# Fitting a minibinder to an ArsR family regulator

We start with a 65-residue minibinder, two helices joined by a loop, lying against a mostly helical surface of an ArsR family transcriptional regulator from Staphylothermus.

Here is the target: MDIRRVLESENDPDKLLGDILRVLAMYRKLWVSEIISEIASLRKTLGEEEVGEEQVREALYKLMNENIVVGDRRTRTTFRGSVEEYLVELNITSDLANLINRDERLRKYLTEKYEALKQLSEK

And here is our starting design: SEYEEYAEVGERLERRLKIVEEEEKENGPKASNVVGRALRLMYKPIVKIMPKVKKKHDAEMAALQ

In silico complex, binder last:
């Protein structure tokens, strides 16, 4: 998988692969359900169409199969009981770190999130 | 609600900031923190403003009934 192409893509499915890399870079480790939630927030914040849960899971499994991300299957306790879920971490390399640090889409997401919060706090 | 989504993001970013700060205390400014360092400049304003956003949200909810 060409990480530069994935992060530079403006079209799904590569755009979705890149967005998963972005959210994992932000948080270090996320449960699969949290990845799905953060992708939805990213697309909504940037004014883009939502992505289906199944599409996110399929993209995530592709990244796992290629060892770009590492999943650790654990028992997670919720208010409904115990479920098994992957806790996912990004396999960070120097090349990936450099690409993420220069990623315009991630920078735009964080900037727009801050500006939205600032407007809420001032009104 | 939008506030709840923003609150979740704020909590995750705060945890990330703590992890980056602890790693830098233990290992110094290392390559493993390169991503966190660049993003930290974006995280801190978001985390810092969240209490003000929460206060405004709570006031608006109280005013609604």

On the binder's first helix, Arg12 forms salt bridges with target Glu34 and Glu38, and Glu23 pairs with target Arg28. Binder Arg12, Leu13 and Arg16 gather around target Tyr27. The binder's loop makes a backbone hydrogen bond to target Asn101, and its second helix rests against target Met26, Tyr114, Leu117 and Ser121. Every structure and outcome we discuss is computed, with nothing measured in a lab.

## 1. R12Q, E23D and M42N

Once R12Q, E23D and M42N are in the sequence, affinity is predicted to be lower. The mutant cannot be placed reliably on the target. Neutral glutamine cannot replace Arg12's salt bridges to target Glu34 and Glu38, a plausible cause, although three positions change together.

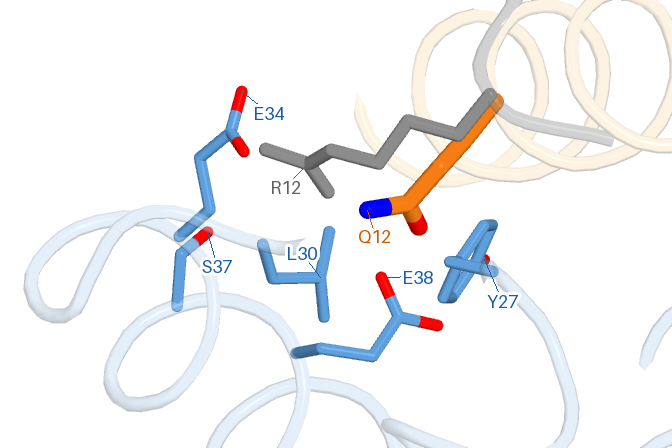
R12Q is laid onto the earlier pose near target Tyr27, Glu34 and Glu38, with the old side chain gray, the new one orange and target residues blue. Each close-up shows one of several predicted models, with close polar atoms joined by dashes; some don't hold up in repeat predictions, and the text doesn't count them.

## 2. L13A and V35I

Predicted affinity for the L13A, V35I mutant goes down, and its pose is uncertain. Binder Leu13 originally leans on target Tyr27, while Val35 in the loop only grazes the surface. Alanine may be too small to cover that ring, or isoleucine may crowd the loop.

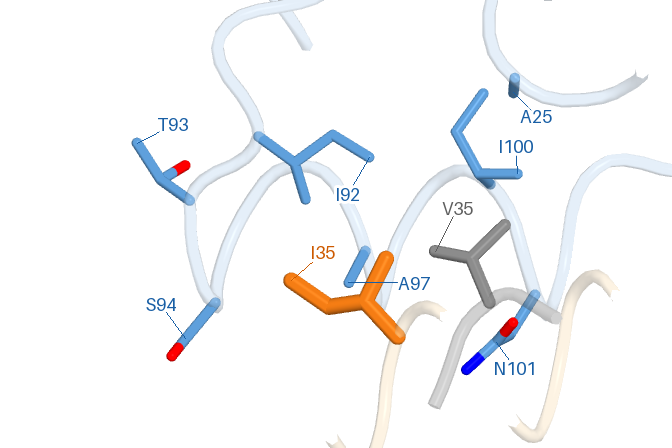
V35I is shown near target Ala25, Ile92, Ile100 and Asn101.

## 3. L13I, R15M and E60R

With L13I, R15M and E60R, modelled binding holds steady. Ile13 keeps the contact with target Tyr27, suggesting that another sizeable hydrophobic residue can serve here. Met15 gives up a faint contact with target Glu34, and Arg60 just reaches target Lys123. We keep the starting design.

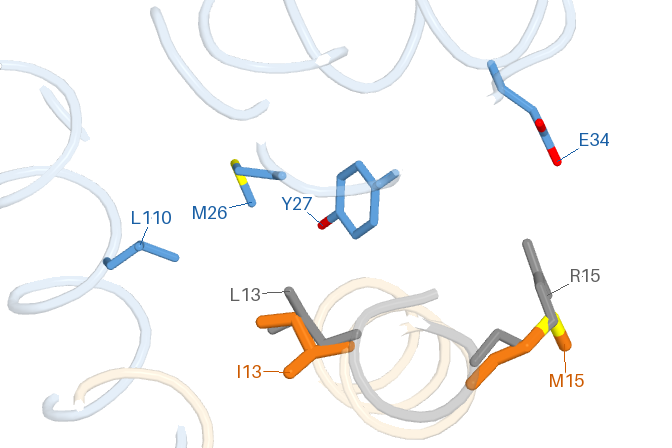
L13I and R15M appear with target Met26, Tyr27, Glu34 and Leu110.

## 4. R12A, R16Y and M42I

Consider R12A, R16Y and M42I. Relative to the best design so far, predicted affinity is lowered, and no dependable pose emerges. Both binder arginines normally sit against target Tyr27, so this mutant probably disturbs that cluster as well as removing the charge facing the target's glutamates.

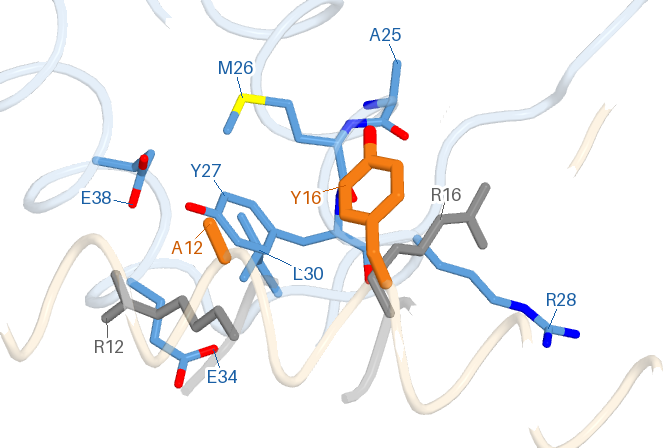
R16Y and R12A are overlaid on the earlier pose beside target Tyr27, Arg28, Glu34 and Glu38.

## 5. E23D and V34G

Note that E23D and V34G are expected to leave the strength of the complex about unchanged. The shorter Asp23 loses the salt bridge to target Arg28, and Gly34 loses the backbone hydrogen bond to target Asn101. New packing elsewhere, including binder Met42 against target Arg107, may compensate. Neither mutation is kept.

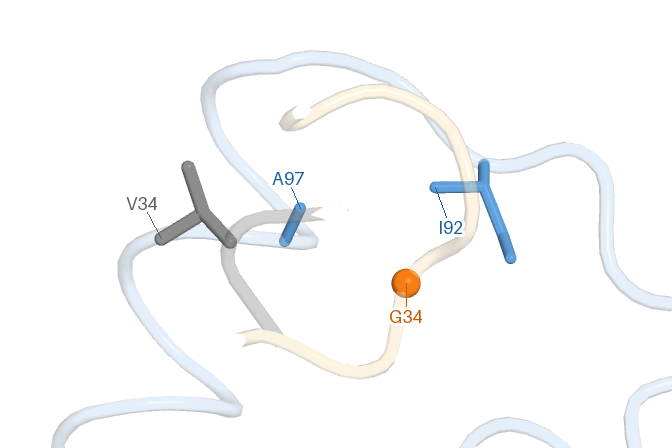
V34G is shown near target Ile92 and Ala97, with the old binder laid onto the new pose.

## 6. E2Q, R15H and K52Q

Once E2Q, R15H and K52Q are introduced, the design is predicted to become a weaker binder. Its placement is unresolved. Beforehand, binder Glu2 has no stable partner, while Arg15 and Lys52 only brush target Glu34 and Ser121, respectively. These contacts do not explain the loss.

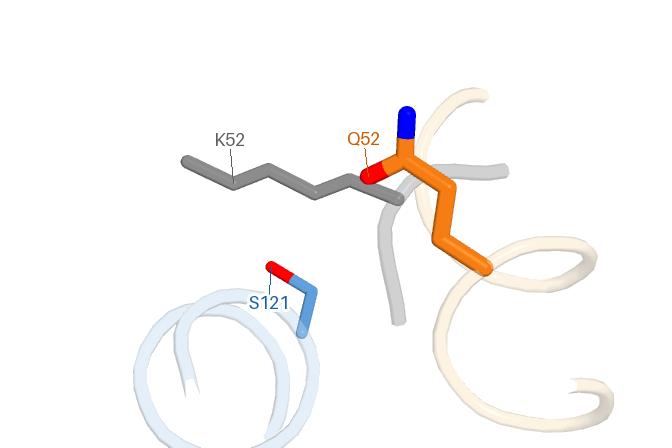
K52Q appears beside target Ser121.

## 7. R16W, M42Q and V53M

Once R16W, M42Q and V53M are in place, we expect lower affinity. There is no trustworthy pose to inspect. Bulky tryptophan may fit poorly where flexible Arg16 lies along target Met26, Tyr27 and Arg28, and Gln42 would bring a polar group near target Leu110. We cannot separate these possibilities.

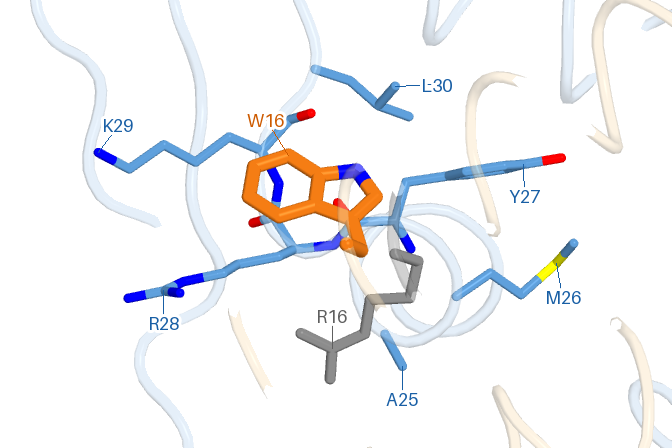
R16W is superimposed on the earlier pose near target Met26, Tyr27 and Arg28.

## 8. V34L, V35A and K56R

Predicted affinity for the V34L, V35A, K56R mutant stays about the same. In the loop, Leu34 loses the hydrogen bond to target Asn101 and Ala35 remains marginal. On the second helix, Arg56 gains a hydrogen bond to the backbone of target Lys123, perhaps an even trade. We still keep the starting design.

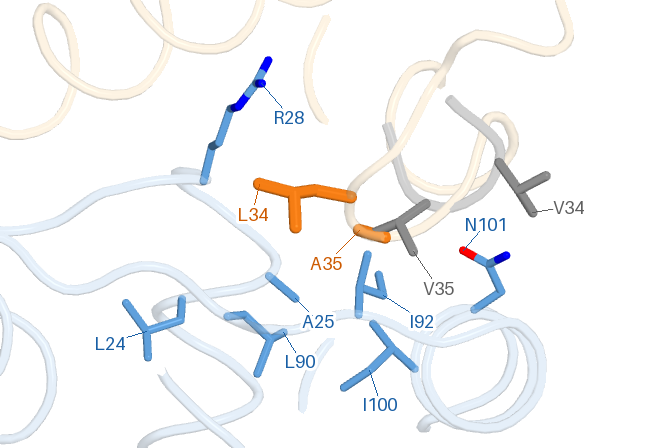
V35A and V34L are shown with target Ala25, Ile92, Ile100 and Asn101.

## 9. E5A, R12V and I46Q

With E5A, R12V and I46Q, computed binding weakens, and the binder finds no convincing position. Valine removes Arg12's charge, while glutamine puts a polar side chain where binder Ile46 meets target Leu117. Either seems a likelier cause than losing Glu5, which has no lasting contact here.

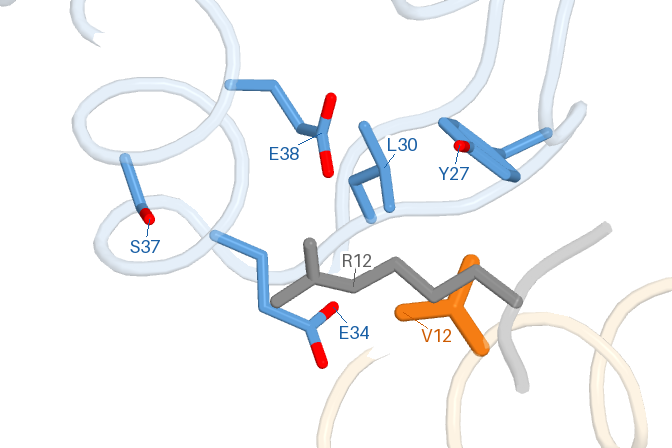
R12V appears near target Tyr27, Leu30, Glu34 and Glu38.

## 10. P45R

Consider P45R. Against the best design so far, predicted affinity is raised by a large margin, and this single mutation earns the credit. On the second helix, Pro45 rests only against target Tyr114. Arg45 hydrogen-bonds to target Tyr114 and Ser121 and lies along Tyr114, Leu117 and Lys118. Its long stem and polar tip appear to suit this mixed surface, and removing proline may also steady the helix. We carry P45R forward.

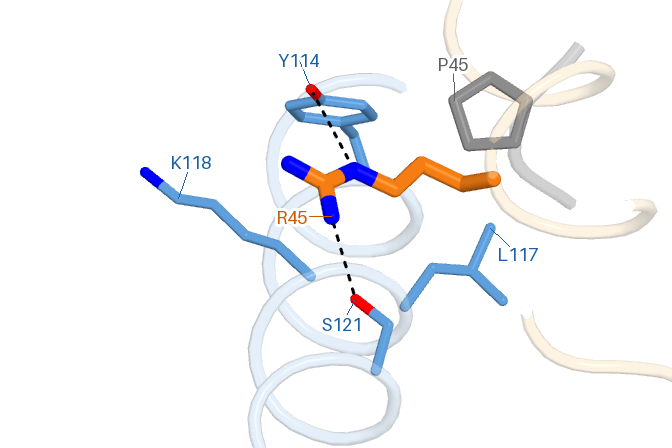
P45R is shown with target Tyr114, Leu117, Lys118 and Ser121, the old binder laid onto the new pose.

## 11. S32E, L39I and Y43F

Together, S32E, L39I and Y43F are expected to strengthen the complex. Ile39 touches target Met26 as leucine does, and neither Glu32 nor Phe43 gains a steady partner, so the local contacts offer little explanation. Elsewhere, binder Arg45 gains a salt bridge with target Glu122, which may contribute. All three mutations stay.

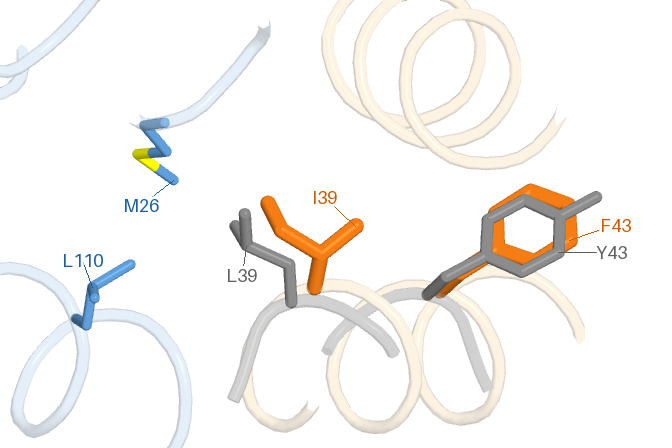
L39I and Y43F appear with target Met26 and Leu110.

## 12. Y6E, G10A and V20D

Once Y6E, G10A and V20D enter the first helix, the design becomes a tighter binder in the prediction. Tyr6 packs against target Leu117 and Leu120; Glu6 keeps Leu117 and adds a salt bridge to target Lys113. Asp20 turns a glancing contact with target Arg28 into another salt bridge, while Ala10 has no steady partner.

The pose also shifts. Binder Glu5 pairs with target Lys44, and binder Arg16 hydrogen-bonds to the backbone of target Ala25, while binder Arg15 lets go of target Lys29 and Glu34. Better charge matching plausibly explains the gain, and we keep all three.

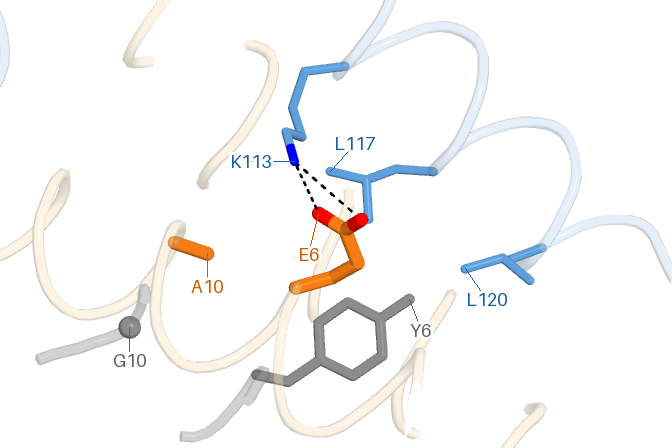
Y6E and G10A are shown near target Lys113, Leu117 and Leu120.

## 13. E23Q

Once E23Q is in the sequence, modelled affinity is lower. Binder Glu23 forms a salt bridge with target Arg28, which Gln23 scarcely contacts. The two side chains are similar in size, so charge is the likely difference. The tolerated E23D mutant retains that charge, though in an earlier design and without the bridge.

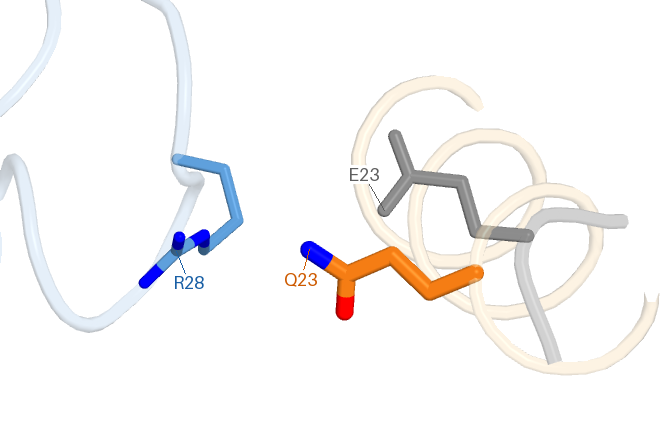
E23Q appears beside target Arg28.

## 14. E8R

Predicted affinity for the E8R mutant stays essentially the same. Neither side chain at this first-helix position holds on to the target, which may be why reversing the charge matters so little. We keep Glu8.

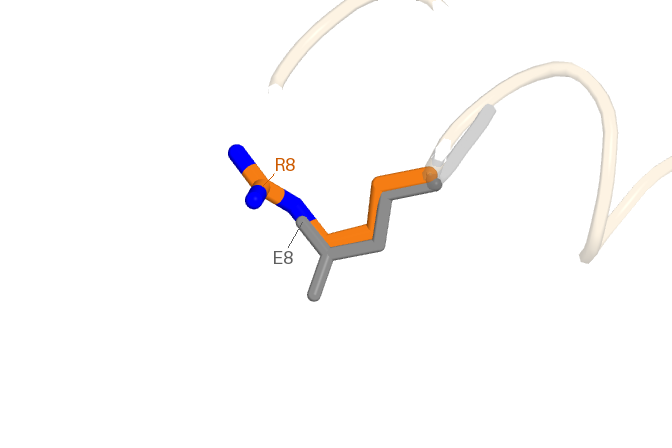
E8R is shown with no target residue close enough to draw.

## 15. R15K and M50Y

With R15K and M50Y, predicted binding improves. Binder position 15 has no stable contact before or after, and Tyr50 touches target Leu117 less than Met50 does. The benefit may be indirect, since binder Glu5 gains packing against target Lys44, and binder Glu6 against target Ala116 and Leu120. Both mutations go forward.

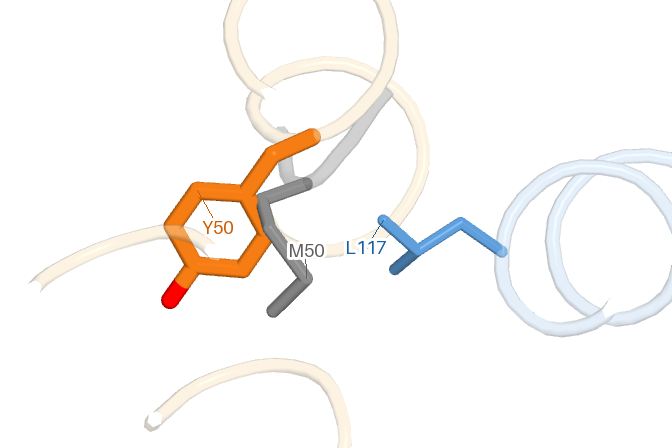
M50Y appears beside target Leu117.

## 16. E32N

Consider E32N, which neither raises nor lowers computed affinity appreciably. By now, Glu32 in the binder's loop rests against target Ile92, whereas asparagine only skims it. That contact seems to contribute little. Glu32 stays.

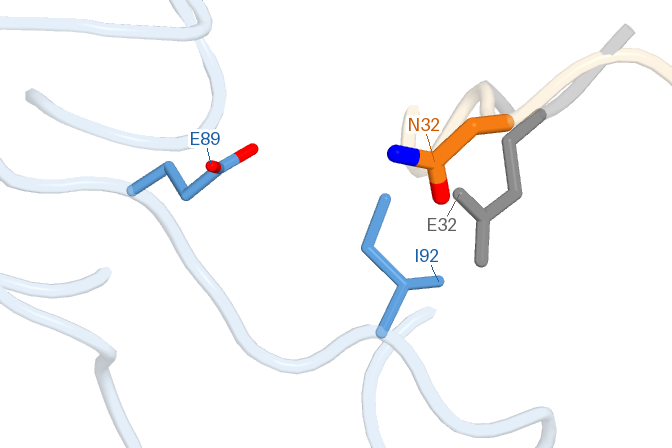
E32N is shown near target Glu89 and Ile92.

## 17. R12A, G36E and I49G

Note that R12A, G36E and I49G are expected to weaken the complex greatly. No credible pose remains, and three sites could be responsible. Alanine cannot make Arg12's salt bridges. Glutamate may strain the loop where Gly36 hydrogen-bonds through its backbone to target Asn101. And glycine removes the Ile49 side chain that covers target Tyr114, Leu117 and Lys118.

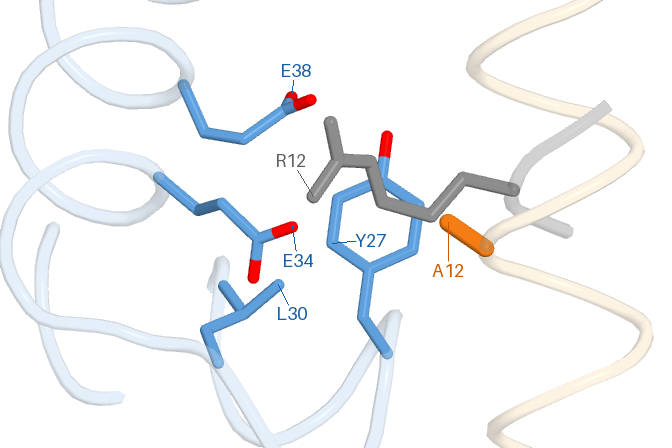
R12A is laid onto the earlier pose near target Tyr27, Leu30, Glu34 and Glu38.

## 18. E2D and E5M

Once E2D and E5M are introduced, the binder is predicted to be neither tighter nor weaker. Binder position 2 still just brushes target Leu120. Met5 exchanges the salt bridge with target Lys44 for packing against target Ser41, apparently at little cost. We keep neither mutation.

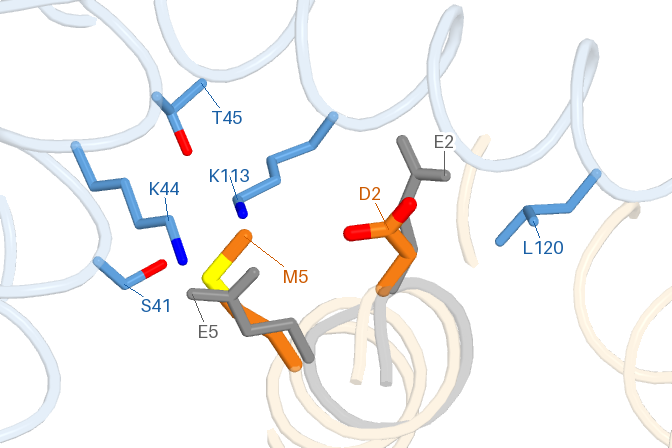
E5M and E2D appear with target Ser41, Lys44 and Leu120.

## What this target wants

Our best design overall is mutant 15, predicted to bind far better than the start, with a confidently modelled interface. It carries Y6E, G10A, R15K, V20D, S32E, L39I, Y43F, P45R and M50Y.

Here is its sequence: SEYEEEAEVAERLEKRLKIDEEEEKENGPKAENVVGRAIRLMFKRIVKIYPKVKKKHDAEMAALQ

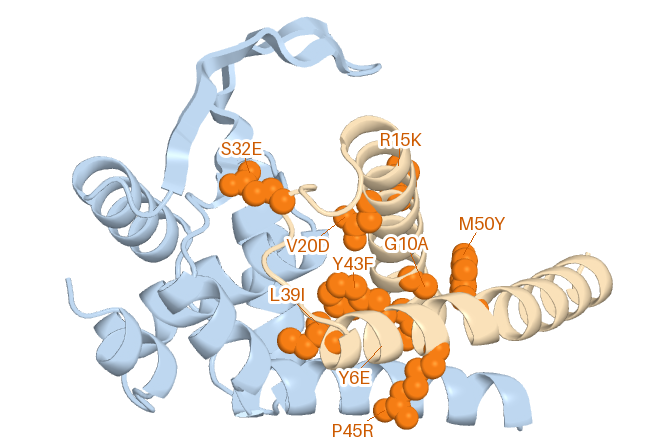
The whole final complex shows the target in pale blue and the binder in pale orange, with side chains that differ from the start as orange spheres.

The predictions favor matched charges along the binder's first helix: Arg12 facing target Glu34 and Glu38, Glu6 facing target Lys113, and acidic residues at 20 and 23 facing target Arg28. They also favor leucine or isoleucine at 13 and arginine at 16, both against target Tyr27.

In the final loop, binder Val34 sits in a hydrophobic patch and, like Gly36, hydrogen-bonds through its backbone to target Asn101, although the starting design tolerates replacing that valine. On the second helix, the predictions favor hydrophobic side chains at 39, 42, 43, 46, 49 and 53, covering a surface that includes target Ile100, Leu110, Tyr114 and Leu117. Arginine in place of proline at 45 is the clearest single gain, though only its packing against target Tyr114 persists in the final model.

As for what to avoid, the predictions argue most directly against neutralizing binder Glu23. Every mutant replacing Arg12, Arg16 or Met42 also fares worse, as do those putting alanine at 13, glutamine at 46, glutamate at 36 or glycine at 49. Those mutations always come with others, so their individual costs remain inferences.